Biochemist: We start with a 64-residue minibinder against an MmcQ/YjbR family DNA-binding protein from Bacillota.

Target: MQYEEIRAYCLDKQGAMETFPFGDDVAVMKIGNKMFALLSHRDGISHISLKCEPDVSEVLREQYAAIKPGYHLNKRHWNTVELDETIPAEEIIGMVDRSYNLVFKSLKKAEREAISAFKCYR

Starting design: MTALEEGRQLMRKYGMSLAAAAKFLAERLQRAYDNGKVSKAEANRRFRTIMEVVQQLQRELDAQ

How does the binder sit?

Structural biologist: Its second and third helices lie against the target's C-terminal helix and tail, from Lys108 to Arg122. Mostly nonpolar side chains cover target Ala110, Ala114, Ile115 and Phe118, with polar contacts at either end. All structures and outcomes here come from computation rather than measurement. Each round alters the template, meaning the best design so far.

Biochemist: What do Q30W and F47I do?

Structural biologist: Binder Gln30 hydrogen-bonds to the target backbone at Lys119 and Cys120, while Phe47 rests against target Ala114, Ile115 and Phe118. Predicted affinity is far lower after these swaps. No reliable binding arrangement emerges, so I cannot describe new contacts or divide the blame.

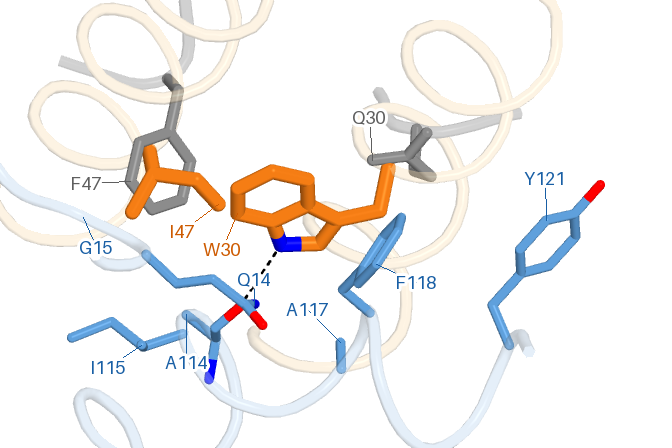
Q30W and F47I near target Ala114, Ile115 and Phe118, with old side chains gray, new ones orange and target residues blue. In every panel, a dashed line is a polar contact in that particular model; the text follows the consensus of the predictions, so the two can differ.

Biochemist: And Q30W paired with K23T?

Structural biologist: Gln30 has those backbone bonds, and binder Lys23 only grazes target Glu113 and Ala117. This pair is predicted to be very damaging. Thr23 keeps the same marginal contacts, while Trp30 lies against target Phe118, Lys119 and Cys120 without the hydrogen bonds. The added bulk probably cannot replace what the glutamine amide supplies.

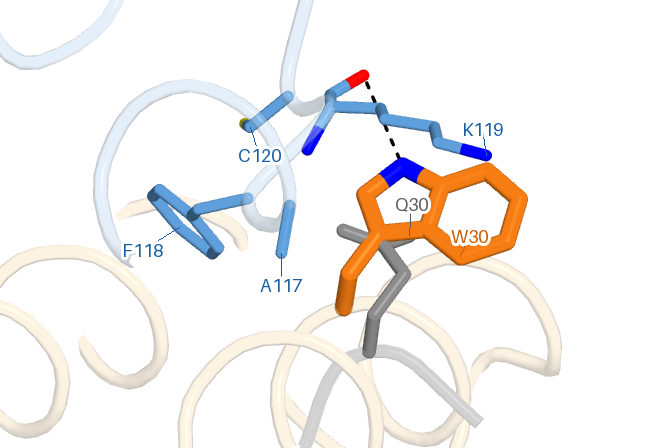
Q30W beside target Phe118, Lys119 and Cys120.

Biochemist: What about A32E, K40V and N44Q?

Structural biologist: Binder Ala32 has no lasting contact, Lys40 bonds to the backbone of target Arg122, and Asn44 skims target Phe118, Cys120 and Arg122. The variant is predicted to bind better and becomes the template. Glu32 stays off the target, and Val40 and Gln44 only brush its tail, so the contacts don't explain the gain.

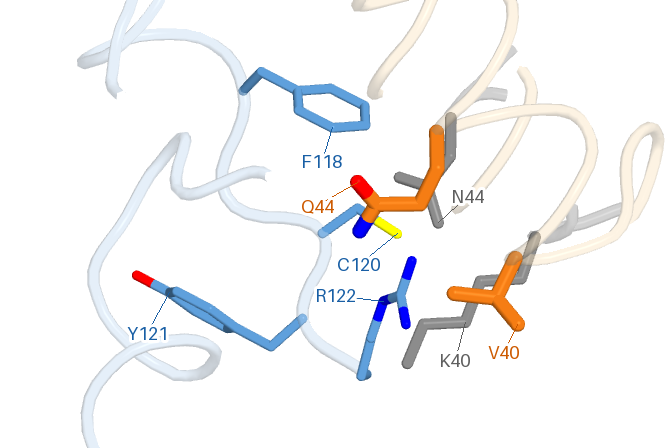
K40V and N44Q near target Phe118, Cys120, Tyr121 and Arg122.

Biochemist: How does a round with Q30W, F47V and Q55N fare?

Structural biologist: Gln30 holds the tail's backbone, Phe47 covers the nonpolar patch, and Gln55 touches target Asn33 and hydrogen-bonds to target Glu111. Replacing them is predicted to be very harmful. The binder has no trustworthy placement, plausibly because shorter side chains at 47 and 55 compound the loss of Gln30.

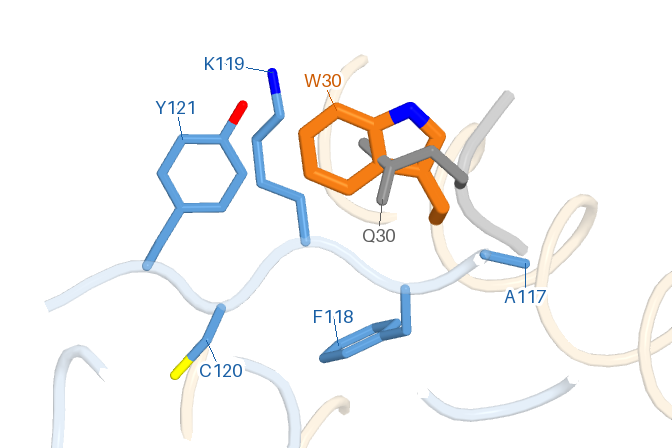
Q30W with target Ala117 through Tyr121.

Biochemist: Suppose the swaps are A22W, A26F and M51Q.

Structural biologist: Binder Ala22 and Ala26 face target Ala110 and Ala114, respectively, and Met51 lies on target Glu111 and Ile115. This design is predicted to bind far more weakly. Its position is uncertain, but alanines facing alanines probably leave little room for rings, and glutamine makes a greasy contact polar.

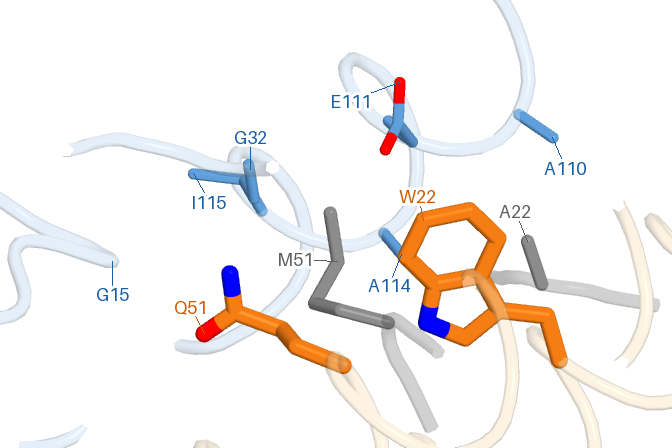
M51Q and A22W near target Ala110, Glu111, Ala114 and Ile115.

Biochemist: What happens with A19R, M51F and V54Y?

Structural biologist: Binder Ala19 meets target Lys109 and Ala110, Met51 meets Glu111 and Ile115, and Val54 meets Ala110 and Glu111. Predicted affinity is much lower, with no dependable complex to inspect. The larger side chains may crowd the target helix, and arginine could repel its Lys109.

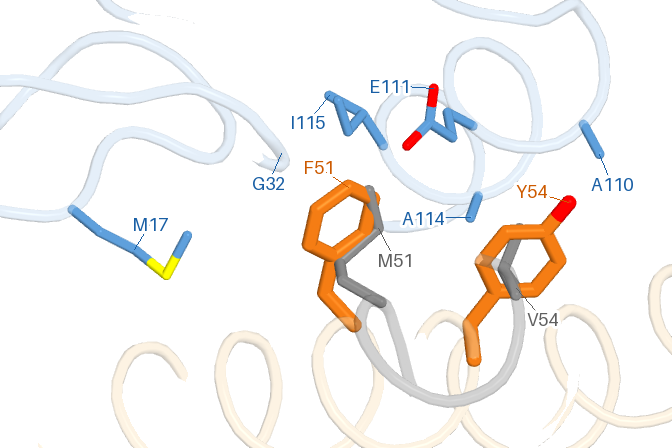
M51F and V54Y near target Ala110, Glu111 and Ile115.

Biochemist: And Q44H with Q64N?

Structural biologist: Binder Gln44 lightly touches target Phe118 and Tyr121, while Gln64 has no regular partner. The pair is predicted to be advantageous, and both swaps enter the template. His44 nestles against target Phe118, Cys120 and Arg122 and hydrogen-bonds to the Cys120 backbone. Binder Phe47 also reaches target Gly15, and Gln55 bonds to the backbone of target Gly32. Since Asn64 stays free, histidine's flat, polar ring is the likelier contributor, though it isn't tested alone.

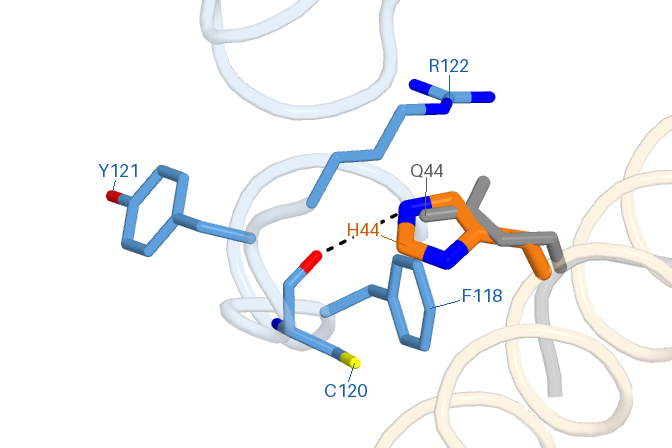
Q44H among target Phe118, Cys120, Tyr121 and Arg122.

Biochemist: What comes of A26G, A43D and D62A?

Structural biologist: Binder Ala26 sits on target Ala114 and Ala43 on Phe118, while Asp62 now only grazes target Lys108. The combination is predicted to bind far worse, and its arrangement is unresolved. Glycine may loosen the helix, and aspartate would put a charge against a nonpolar ring.

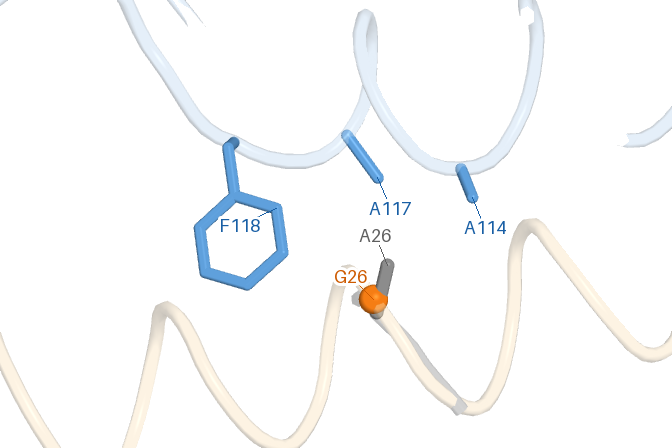
A26G near target Ala114, Ala117 and Phe118.

Biochemist: How about T2S and N35E?

Structural biologist: Neither Thr2 nor Asn35 of the binder consistently touches the target. The swaps are predicted to be harmless, with about the same affinity, and the template stays. The new residues also lack partners, which probably explains it.

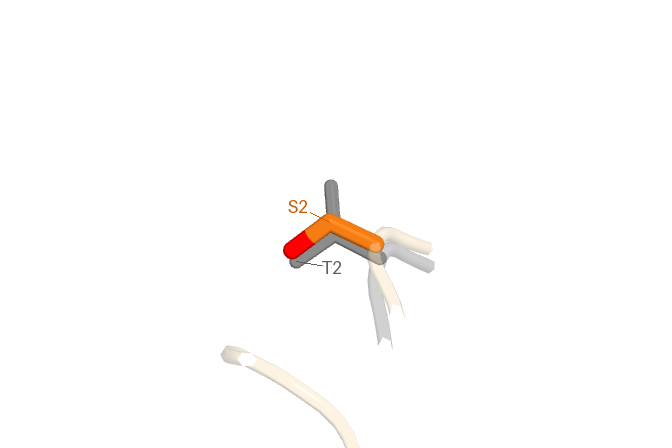
T2S, with no target residue near enough to draw.

Biochemist: What do R46K, Q58M and D62E give?

Structural biologist: Binder Arg46 is off the interface, Gln58 leans on target Lys108, and Asp62 brushes that lysine. Predicted affinity is essentially unchanged, so these swaps aren't kept. Met58 touches target Lys108 and Glu111, Lys46 and Glu62 make no stable contact, and binder Gln55 loses its bond to target Gly32. Small gains and losses may cancel.

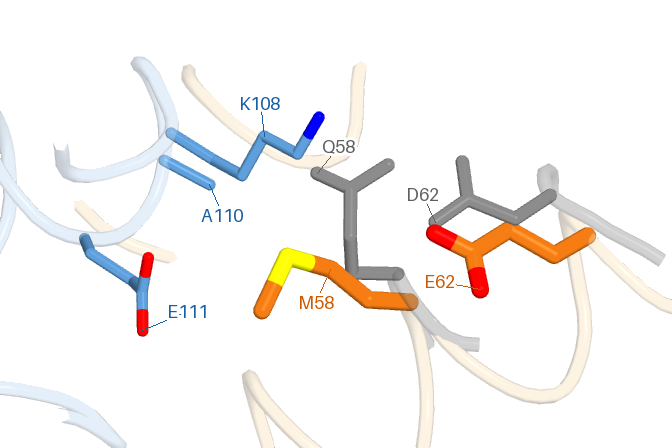
Q58M and D62E near target Lys108, Ala110 and Glu111.

Biochemist: And a round of A26I, F47P and R48W?

Structural biologist: Binder Ala26 contacts target Ala114, Phe47 spans target Gly15, Ala114, Ile115 and Phe118, and Arg48 lies along target Met17. The set is predicted to be severely damaging. No convincing complex appears. Proline probably disrupts the third helix as well as removing the aromatic ring, though the other swaps may contribute.

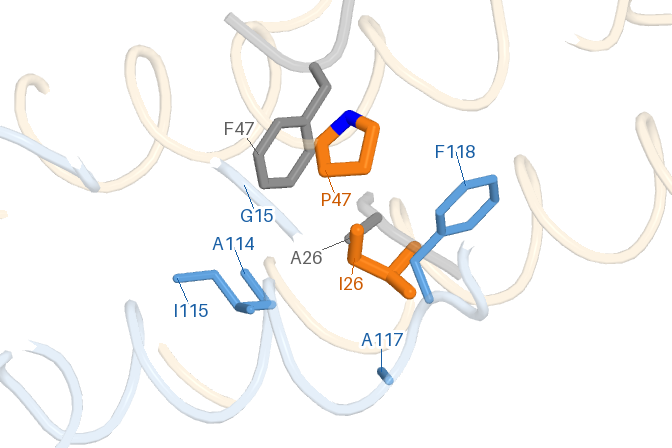
F47P and A26I near target Gly15, Ala114, Ile115 and Phe118.

Biochemist: Where do L18Y, A22Y and A43G lead?

Structural biologist: Binder Leu18 and Ala22 share target Ala110, and Ala43 touches target Phe118. The result is predicted to bind much more weakly. Without a reliable structure, I can only suggest that the tyrosines crowd Ala110 while glycine gives up a contact and some helix stability.

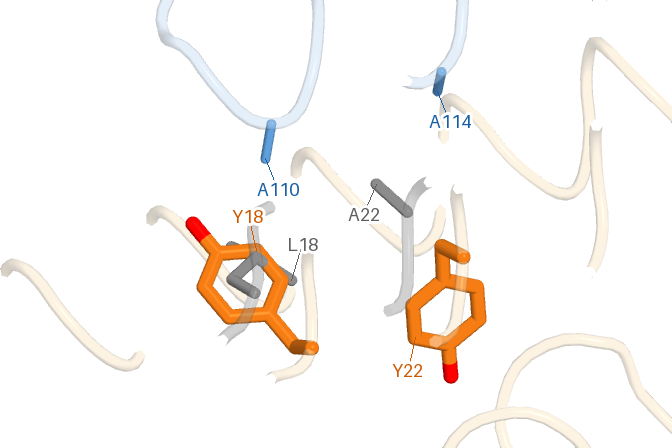
L18Y and A22Y beside target Ala110 and Ala114.

Biochemist: What if those positions get L18Q and A22S?

Structural biologist: Leu18 and Ala22 give target Ala110 nonpolar surroundings. With these swaps, predicted affinity is lower. Both new residues still touch Ala110, and binder Lys23 gains contact with target Glu113, but Gln55 loses its hydrogen bond to target Glu111. That loss, or polar groups around a methyl group, could account for it.

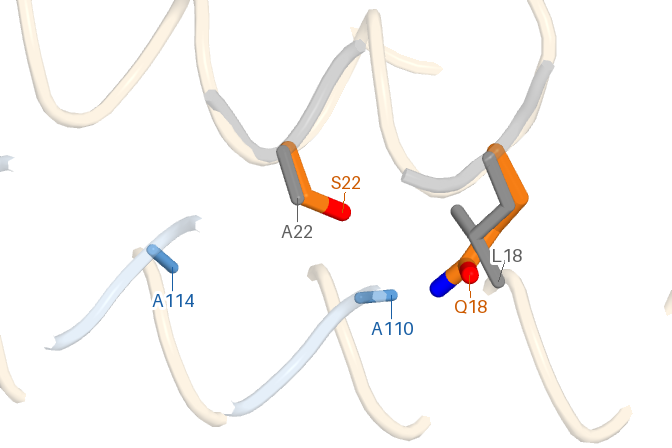
A22S and L18Q beside target Ala110 and Ala114.

Biochemist: How do Y14K, N35E and Q58R fare?

Structural biologist: Binder Tyr14 and Asn35 have no persistent contacts, and Gln58 rests on target Lys108. This variant is predicted to bind more tightly and becomes the template. Arg58 forms a salt bridge with target Glu111 while staying against Lys108, despite their like charges. Binder Val54 loses target Ala110, and Gln55 loses its bond to target Gly32. The bridge plausibly outweighs those costs, although binder Lys14 and Glu35, still off the interface, could matter indirectly.

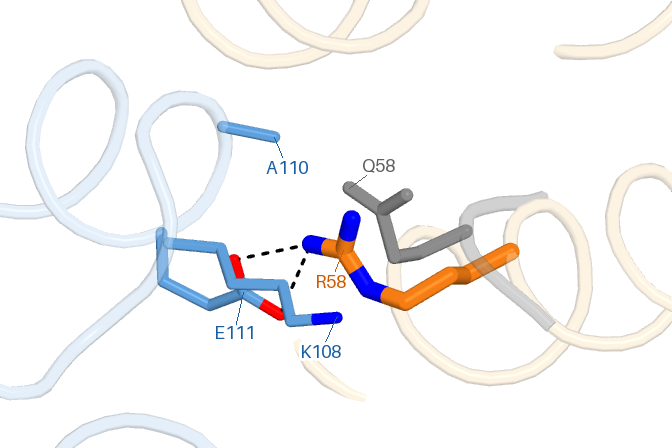
Q58R near target Lys108, Ala110 and Glu111.

Biochemist: What about A22V, Q30W and R58Y?

Structural biologist: Ala22 faces target Ala110, Gln30 bonds to the tail's backbone, and Arg58 pairs with target Glu111. The change is predicted to be strongly harmful. Val22 shifts to target Ala114, Trp30 lies on the tail without its bonds, and Tyr58 trades the salt bridge for a bond to the Ala110 backbone. Binder Leu18 loses Ala110, and His44 loses target Phe118 and its Cys120 bond, suggesting a disturbed fit along the whole interface.

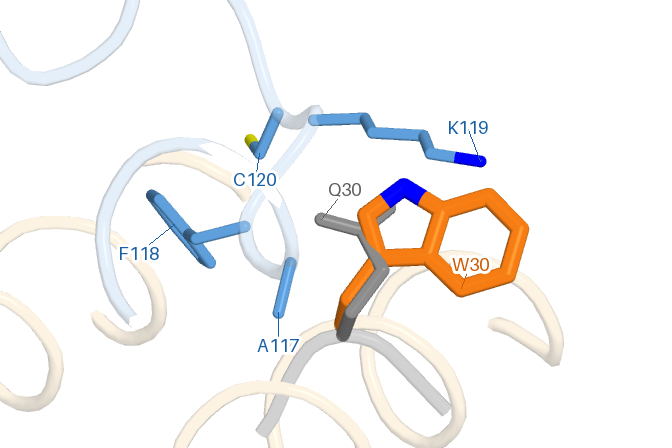
Q30W near target Ala117, Phe118, Lys119 and Cys120.

Biochemist: And A26F, V40Y and H44D?

Structural biologist: Binder Ala26 meets target Ala114, Val40 now rests on target Cys120, and His44 engages Phe118, Cys120 and Arg122. Predicted affinity is far lower, and the binder cannot be placed with confidence. The added rings may not fit, and aspartate probably cannot reproduce histidine's packing.

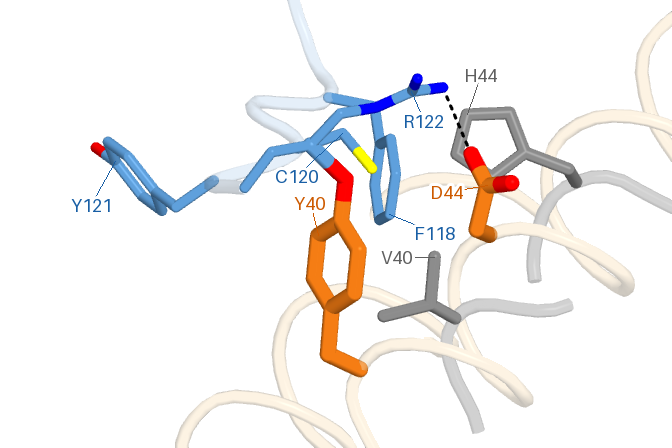
V40Y and H44D near target Phe118, Cys120, Tyr121 and Arg122.

Biochemist: What do K23A, F47D and R48E do?

Structural biologist: Binder Lys23 touches target Glu113, Phe47 covers the nonpolar patch, and Arg48 contacts target Met17 and bonds to the backbone of target Glu18. The variant is predicted to bind much worse, with no credible arrangement. Burying aspartate in that patch is probably costly, as may be losing positive charges near target glutamates.

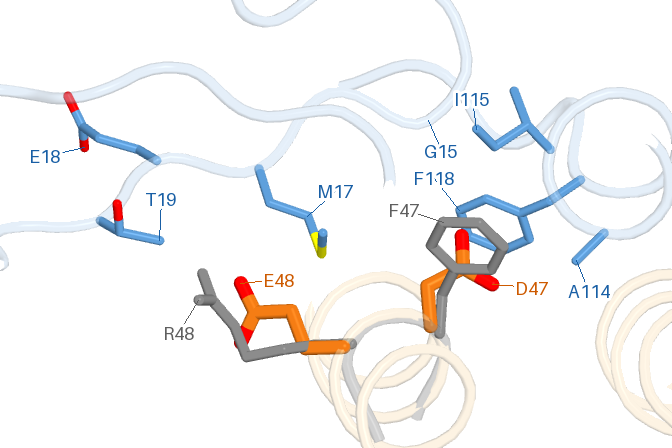
F47D and R48E, laid onto the earlier design's pose, near target Met17, Glu18, Ile115 and Phe118.

Biochemist: Which design is best overall?

Structural biologist: The template carrying Y14K, A32E, N35E, K40V, N44H, Q58R and Q64N. It is predicted to bind far better than the start, with a confidently modelled interface.

Its sequence: MTALEEGRQLMRKKGMSLAAAAKFLAERLQREYDEGKVSVAEAHRRFRTIMEVVQQLRRELDAN

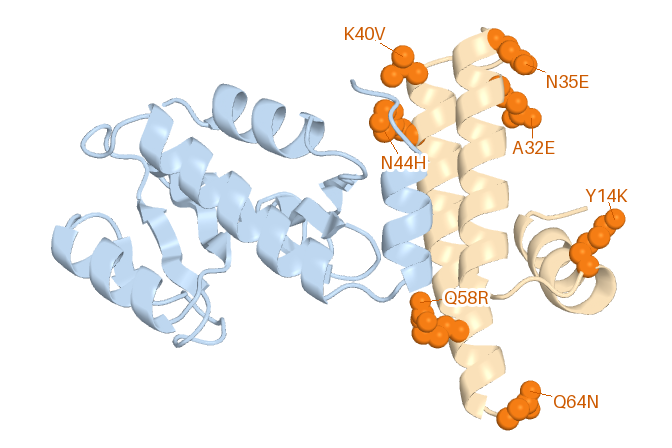
The whole final complex, with the target pale blue, the binder pale orange and side chains that differ from the start as orange spheres.

Biochemist: So what does this target want from a binder?

Structural biologist: The predictions favor a close nonpolar center with polar anchors at both ends, though grouped swaps make each position's role an inference. In the center, that means small residues at binder positions 19, 22, 26 and 43, with Leu18, Phe47, Met51 and Val54 providing hydrophobic cover along the target helix. At the target's tail, they favor Gln30 and His44, which hydrogen-bond to exposed backbone. At the other end, they favor Gln55 and a positive Arg58 as partners for target Glu111, with binder Arg48 reaching across to target Met17 and Glu18.

Noncontacting binder positions such as 2 and 35 appear permissive. The predictions argue against tryptophan at 30, bulky replacements for the interface alanines, polar groups in the nonpolar center, glycine or proline in the contacting helices, and giving up the aromatic ring at 47.